# Mutating a minibinder against a DUF3224 protein

The target was a DUF3224 domain-containing protein from Chloroflexota.

Target sequence: MQALSVNFADVIVDRQSFLDGSRVFTIEAEDQPSLGWRLMFTFRWPVTSEDVDEGDLTLVVPDGGEIYGTLAGGTAAEITDELGESTAARFDLDFAVSGGDGPYERVSGRLRVTGTIAGEGAGTGGSLEGEGALMTVEMWLEEAPDLSRFRPTAAIPTGQPPPETDATARRHPESSEPEPHA

Starting binder: MRLRVYISKKGGRANVYIYKVENGVEKLWRAIYVPEGRSVDKYLKRYVKEDDDVEIFMYSNGKWVKIPYDALR

A model of the two together, with the target as the first chain:
Amino acid sequence: MQALSVNFADVIVDRQSFLDGSRVFTIEAEDQPSLGWRLMFTFRWPVTSEDVDEGDLTLVVPDGGEIYGTLAGGTAAEITDELGESTAARFDLDFAVSGGDGPYERVSGRLRVTGTIAGEGAGTGGSLEGEGALMTVEMWLEEAPDLSRFRPTAAIPTGQPPPETDATARRHPESSEPEPHA
Amino acid sequence: MRLRVYISKKGGRANVYIYKVENGVEKLWRAIYVPEGRSVDKYLKRYVKEDDDVEIFMYSNGKWVKIPYDALR
């Protein structure tokens, strides 16, 4: 089993609202400092629950291979300031690894994605700049090729806890929700 | 399983929403992001099996248009 952690920034957030009031967030990011990792994941945030579901993840390894995950559980919550205003959204997501592409075909394990998205949310759809957004992916992988050459150089403190208690802001997609036929 | 798949493309990338259909009711089951330059089939087949009863809809010109699965390859 291999364990490693990668920090991601330059976050792009898209949100799709649905008629039942739930929202699906689509998030993509690139590692910082860049070794060539890319992260793309989704989750559904129900109206009345911090428990998110129905998500999927693709992690692009610097060699161009892909590792896939399916959301196994997690939480998302708005963070409010002292005046009760929403200033960020935080999330803590657990993905079960469900194989990959090419050399990662048989990979299994777990990915934990933690992060915050800064900004106050009202009503606009579309992509948002990842300014003020930081994410960490912790991974525990079985049957993966050796990833040591892709391990980030930890010149910045790696002991900083994930932003589990920090406020997260809702981000709003720019586009209108495509209405599924029902 | 009976599934309906809704695909929305933006700038060469796609959001794929997979619904389970039970007793005439659609319920979101998976949301997938397909990166630019990848086929939707590659990502969709992680969840959709050959024996599933699947309808595919693509958002085109303001409406959902039914398409065959082979168009995703």
């Amino acid at each position: 089993m291999q364990a490693l952690s990668v920090n991601f920034a330059d976050v792009i957030v898209d949100r799709q609202s649905f008629l039942d009031g739930s929202r699906v967030f689509t998030i993509e990011a690139e590692d910082q400092p860049s070794l060539g990792w890319r992260l793309m994941f989704t989750f559904r945030w129900p109206v009345t629950s911090e428990d998110v579901d129905e998500g999927d993840l693709t992690l692009v390894v610097p060699d161009g291979g892909e590792i896939y995950g399916t959301l196994a559980g997690g939480t998302a919550a708005e963070i409010t300031d002292e005046l009760g205003e929403s200033t960020a959204a935080r999330f803590d997501l657990d993905f079960a690894v469900s194989g990959g592409d090419g050399p990662y075909e048989r990979v299994s394990g777990r990915l934990r994605v933690t992060g915050t998205i800064a900004g106050e949310g009202a009503g606009t759809g579309g992509s948002l700049e990842g300014e003020g957004a930081l994410m960490t992916v912790e991974m525990w992988l079985e049957e993966a090729p050796d990833l040591s050459r892709f391990r980030p150089t930890a010149a910045i403190p790696t002991g900083q806890p994930p932003p589990e208690t920090d406020a997260t802001a809702r981000r709003h997609p720019e586009s209108s929700e495509p209405e599924p036929h029902a | 399983m009976r599934l309906r798949v809704y695909i929305s493309k933006k700038g060469g990338r796609a959001n794929v929403y997979i619904y389970k259909v039970e007793n005439g009711v659609e319920k979101l089951w998976r949301a997938i992001y397909v990166p630019e330059g990848r086929s939707v089939d590659k990502y969709l087949k992680r969840y959709v099996k050959e024996d599933d009863d699947v309808e595919i809809f693509m958002y085109s010109n303001g409406k959902w248009v039914k398409i065959p699965y082979d168009a995703l390859r």

All structures and effects on binding here are a model's predictions, presumably reasonable but not measured.

## 1. Tyr17→Arg/Tyr19→Trp

On the binder's second strand, Tyr17 lay against target Phe18 and Val24, and Tyr19 against target Pro180. My guess is that Tyr17→Arg/Tyr19→Trp left binding unchanged, and the starting design remained the running best. Arg17 hydrogen-bonded to target Gln16 while Trp19 took over target Phe18, perhaps an even trade.

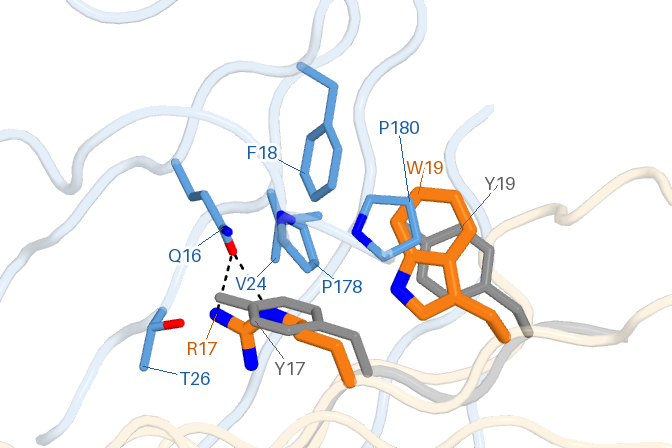
Tyr17→Arg/Tyr19→Trp near target Gln16, Phe18, Val24 and Pro180, with old side chains gray, new ones orange and target residues blue. Here and below, any dashes link polar atoms that lie close in one sampled model; the text goes by what most predictions agree on, which may be fewer bonds.

## 2. Glu26→Gln/Arg30→Lys

On the third strand, Glu26 grazed the target's C-terminus, while Arg30 salt-bridged target Glu54 and touched Thr70. These mutations likely made the binder looser than the running best. Lys30 kept both partners, but Gln26 had no lasting contact and packing near the target's tail thinned, so the cause is unclear.

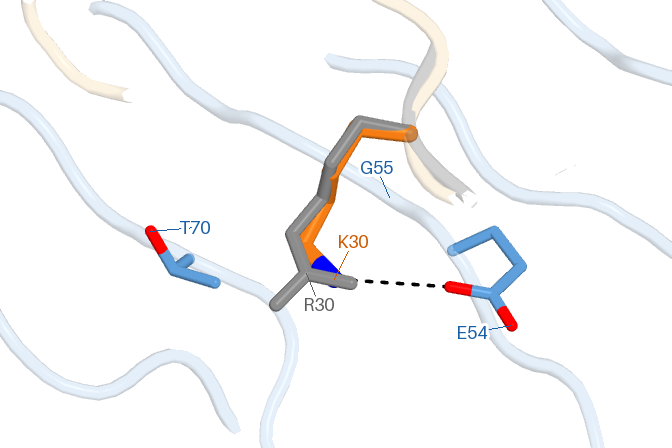
Arg30→Lys beside target Glu54, Gly55 and Thr70.

## 3. Leu28→Tyr/Trp29→Asn

Binder Leu28 rested on target Arg44, and Trp29 brushed target Glu54. With both mutations, the binder was predicted to grip worse. Tyr28 additionally reached target Phe18, Val24 and Glu54, but Glu54 lost its salt bridge to binder Arg30 and its backbone bond to binder Ala31. Those losses probably outweighed the extra packing.

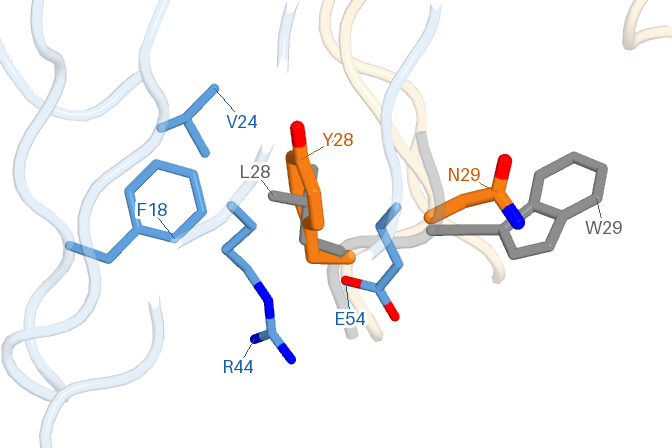
Leu28→Tyr/Trp29→Asn with target Phe18, Val24, Arg44 and Glu54.

## 4. Tyr19→Phe/Trp29→Val

Binder Tyr19 sat on target Pro180, while Trp29 hardly met target Glu54. I expect this pair strengthened binding, and it became the running best. Phe19 switched to target Phe18, Val29 stayed peripheral, and binder Arg30 gained a hydrogen bond to the backbone of target Gly55. Phenylalanine may suit that hydrophobic contact, and valine favors strands, but neither was tested alone.

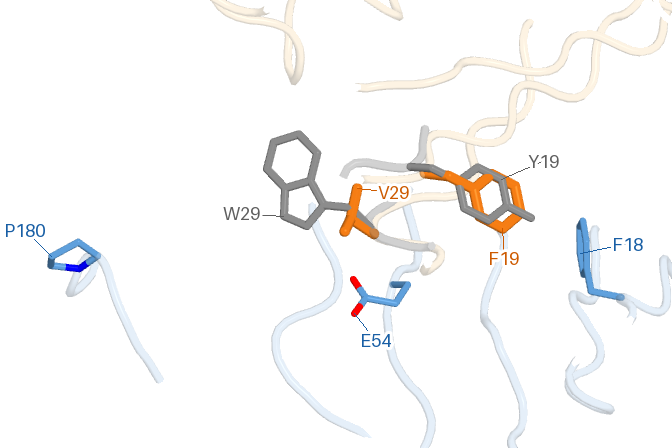
Tyr19→Phe/Trp29→Val with target Phe18, Glu54 and Pro180.

## 5. Leu28→Lys/Arg30→Tyr

Binder Leu28 leaned on target Arg44, and Arg30 held target Glu54 and Gly55. This variant was likely a far looser binder than the running best. Lys28 took over the Glu54 salt bridge but put positive charge beside Arg44, while Tyr30 merely packed against target Glu54 and Thr70. Repulsion and the loss of arginine's polar bonds may both have hurt.

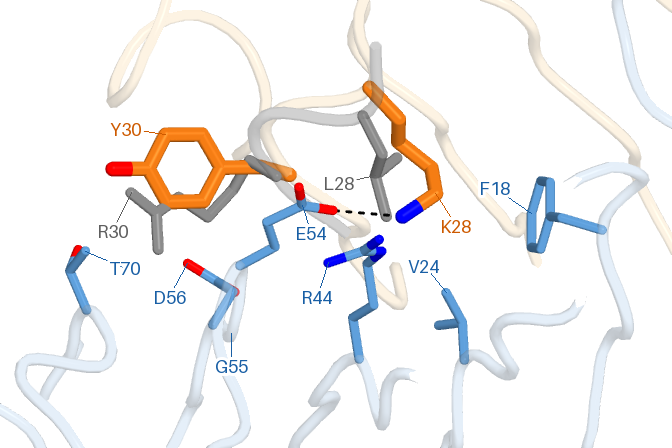
Leu28→Lys/Arg30→Tyr among target Phe18, Arg44, Glu54 and Thr70.

## 6. Tyr33→Leu/Val48→Ile

Third-strand Tyr33 covered target Thr26, Glu28 and Met40, hydrogen-bonding to Glu28; the binder's loop residue Val48 had no stable partner. With these mutations, the modelled binder gripped better and became the running best. The pose shifted, and Leu33 kept that packing and added target Ile27, while binder Lys10 and Asn15 gained contacts with target Asp14. The smaller side chain may have seated the binder better, although Ile48, still off the interface, could have contributed.

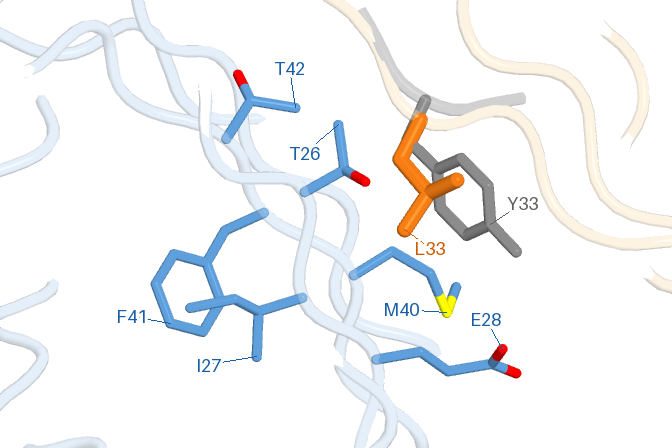
Tyr33→Leu against target Thr26, Ile27, Glu28 and Met40.

## 7. Arg13→Glu/Ile32→Gln

Second-strand Arg13 formed a salt bridge with target Glu28, and third-strand Ile32 touched target Asp56. My guess is that these mutations greatly weakened binding. Gln32 still met Asp56, but Glu13 now faced another carboxylate in Glu28, making the charge reversal the likelier cause.

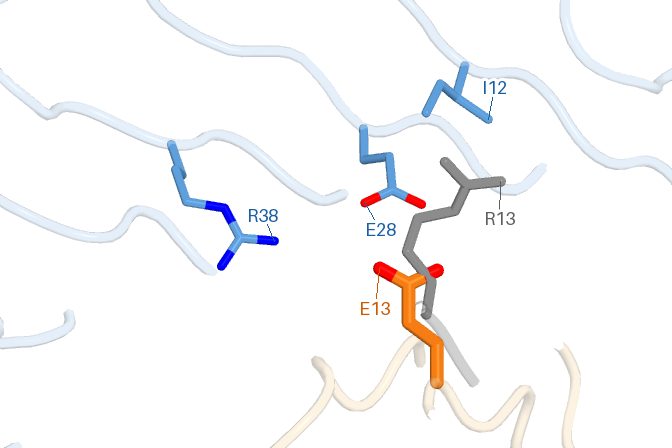
Arg13→Glu near target Ile12, Glu28 and Arg38.

## 8. Arg4→His/Ala71→Val

Neither first-strand Arg4 nor Ala71, near the binder's end, engaged the target steadily. Mutating them likely made the binder neither tighter nor looser, and the running best stood. The replacements also stayed off the interface, which probably explains it.

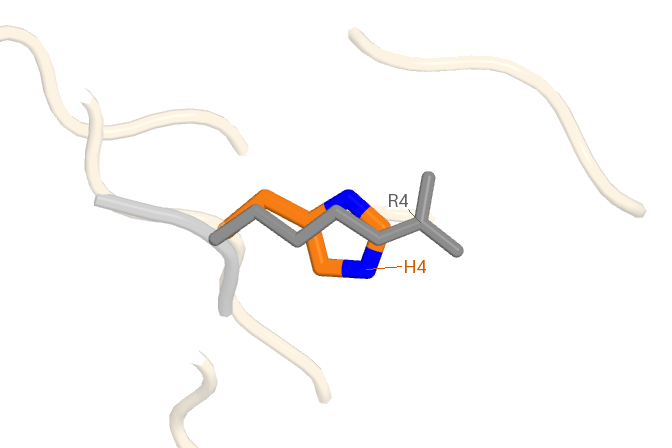
Arg4→His, with no target residue close enough to draw.

## 9. Asn15→Glu/Tyr47→Phe

Binder Asn15 hydrogen-bonded to target Asp14, and Tyr47, on the binder's helix, to target Asp56 and Thr70. With this pair, the predicted grip was worse. Glu15 bonded to target Thr26 but set a negative charge next to Asp14, and Phe47 touched Asp56 without a hydroxyl for either hydrogen bond. Either change could account for the loss.

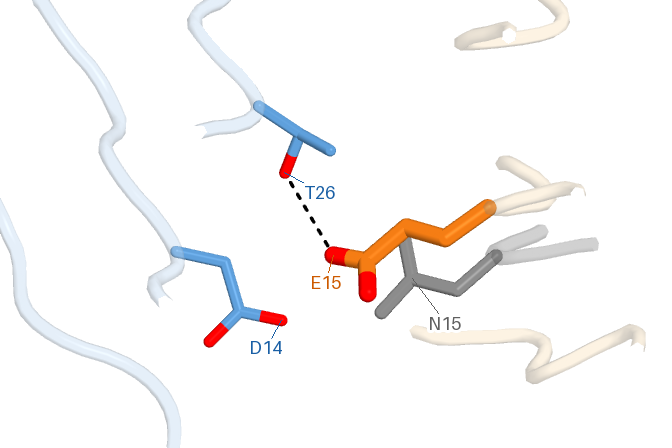
Asn15→Glu beside target Asp14 and Thr26.

## 10. Ser8→Ile/Lys9→Glu

Ser8 and Lys9, on the binder's first strand, had no persistent target contacts. I expect these mutations left binding unchanged, and they were not kept. Ile8 only skimmed target Gln16 and Glu9 found no partner, so there was presumably little to gain.

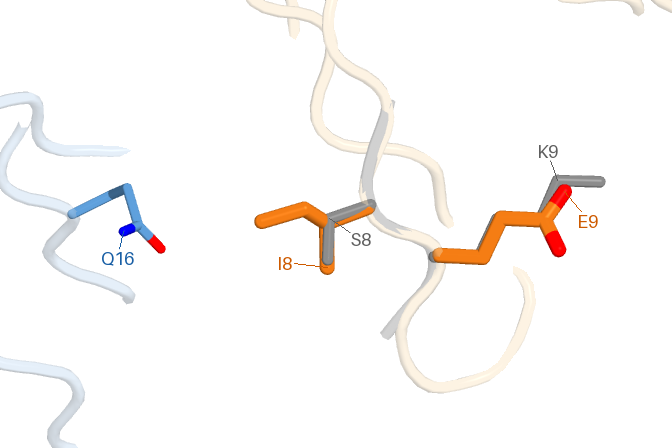
Ser8→Ile/Lys9→Glu near target Gln16, with the old binder overlaid on the new pose.

## 11. Lys9→Glu/Gly11→Asn

Like Lys9, Gly11 in the adjoining binder loop lacked a regular partner on the target. This variant likely bound neither more tightly nor more loosely than the running best, which stayed in place. Neither new side chain engaged the target, suggesting tolerant positions.

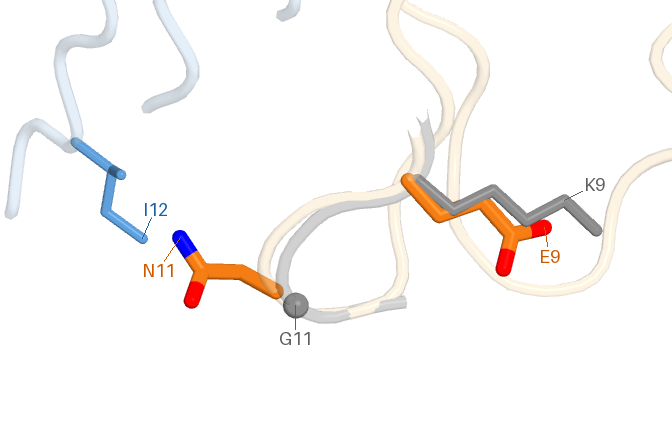
Lys9→Glu/Gly11→Asn near target Ile12, with the old binder overlaid on the new pose.

## 12. Arg13→Asn/Leu28→His

Binder Arg13 paired with target Glu28, while Leu28 touched target Ser22 and Arg44 and bonded through its backbone to Asp20. With both mutations, the modelled binder gripped about the same, and neither was carried forward. Asn13 hydrogen-bonded to Glu28, and His28 to target Glu54. These bonds may have offset the lost salt bridges of binder residues 13 and 30 and a lost backbone bond at Ala31.

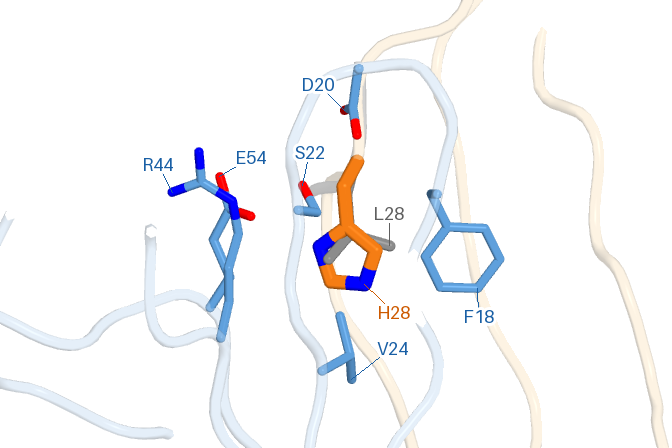
Leu28→His among target Asp20, Ser22, Val24, Arg44 and Glu54.

## 13. Phe19→Tyr/Tyr47→Leu

Binder Phe19 met target Phe18, and Tyr47 both packed against and bonded to target Asp56 and Thr70. My guess is that this pair weakened binding severely. Leu47 lost hold of the target, Tyr19 scarcely reached Phe18, and binder Arg30 swung from target Glu54 to Asp56. Since the starting design accommodated Tyr19, I suspect mainly position 47.

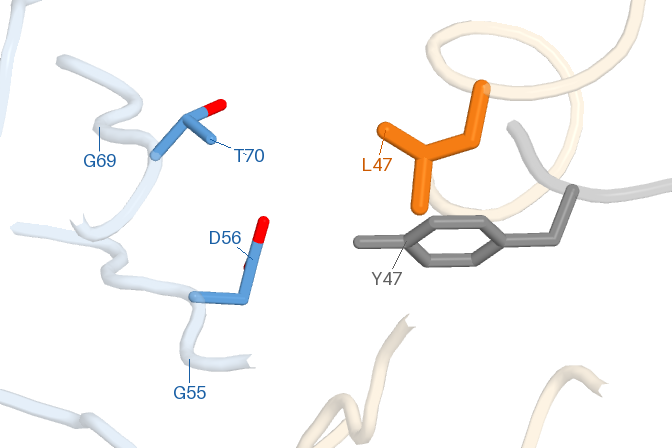
Tyr47→Leu near target Asp56 and Thr70.

## 14. Arg30→Met/Tyr47→Met

Binder Arg30 made polar bonds to target Glu54 and Gly55, as Tyr47 did to target Asp56 and Thr70. The methionines likely made a looser binder than the running best. Both retained some packing but none of those bonds, suggesting that filling space is not enough on this acidic stretch.

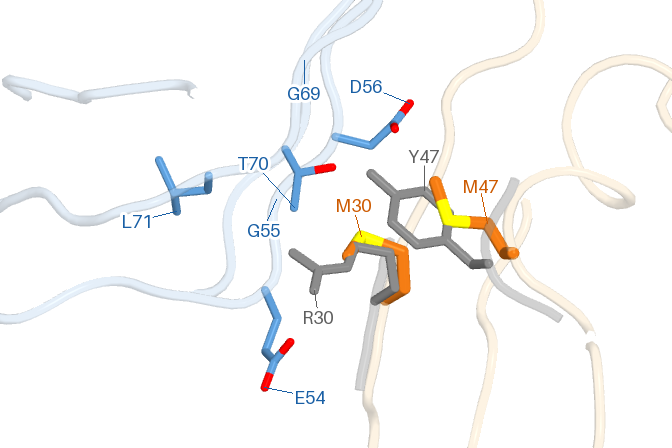
Arg30→Met/Tyr47→Met with target Glu54, Gly55, Asp56 and Thr70.

## 15. Leu33→Tyr/Arg46→Glu

Binder Leu33 occupied the patch around target Met40, while Arg46, on the helix, salt-bridged target Asp56 and contacted Tyr68 and Ser98. With these mutations, the binder was predicted to grip far worse. It could not be placed reliably, so its contacts are unknown. Tyr33 had been accommodated earlier, which points to repulsion between Glu46 and target Asp56.

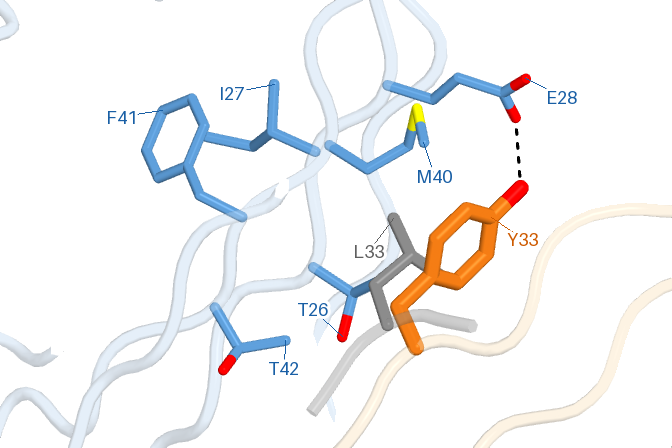
Leu33→Tyr with target Thr26, Ile27, Glu28 and Met40.

## 16. Phe19→Tyr/Leu33→Glu

Binder Phe19 rested on target Phe18, and Leu33 on target Thr26, Ile27, Glu28 and Met40. I expect these mutations sharply weakened binding. The pose was too uncertain to interpret, but Glu33 would plausibly sacrifice hydrophobic packing and repel target Glu28.

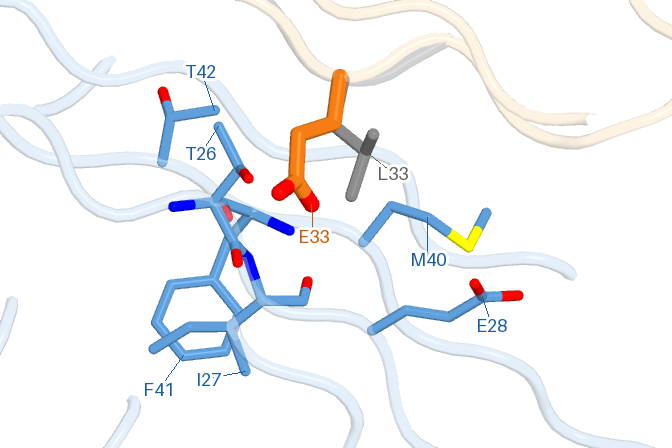
Leu33→Glu near target Thr26, Glu28 and Met40, with the variant overlaid on the earlier pose.

## 17. Lys10→His/Tyr17→Val

Binder Lys10 salt-bridged target Asp14, and Tyr17 spanned target Gln16, Phe18 and Val24. This pair likely made the binder much looser than the running best. His10 disengaged, and the short Val17 only grazed Gln16 and Phe18. The lost charge pair and the lost aromatic packing may both have mattered.

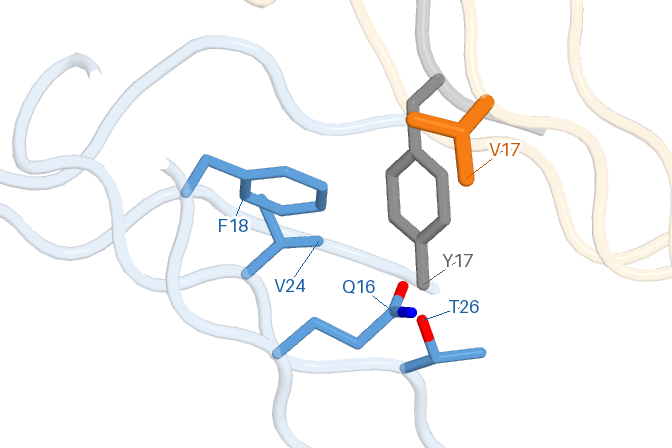
Tyr17→Val beside target Gln16, Phe18 and Val24.

## What this target wants from a binder

The best design overall was variant 6, carrying Tyr19→Phe/Trp29→Val/Tyr33→Leu/Val48→Ile. It was predicted to bind better than the start, with a confidently modelled interface.

Final binder: MRLRVYISKKGGRANVYIFKVENGVEKLVRAILVPEGRSVDKYLKRYIKEDDDVEIFMYSNGKWVKIPYDALR

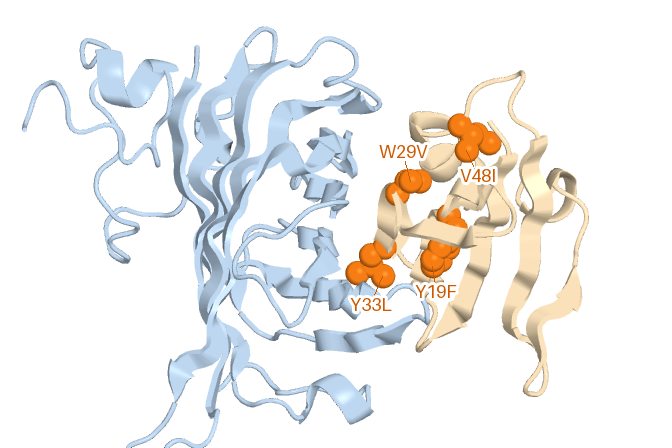
The final complex, with the target pale blue, the binder pale orange and the mutated side chains as orange spheres.

The predictions favor positive charges and hydrogen-bond donors facing the target's acids: binder Lys10 and Asn15 at target Asp14, Arg13 at Glu28, Arg30 at Glu54, and Arg46 and Tyr47 at Asp56. Neutral Asn13 was tolerated alongside His28. Binder Ala31's backbone bonds and the contacts of binder Arg38, Lys42 and Tyr43 with target Glu66 also supported the modelled interface, though those residues were never mutated.

For packing, they favor binder aromatics at 17 and 19 against target Phe18, and leucine at 33 against target Thr26, Ile27 and Met40. They disfavor glutamate at binder positions 13, 15, 33 and 46, lysine or tyrosine at 28, and replacing Tyr47 with a nonpolar residue. Because the mutations came in pairs, each single-position preference remains an inference.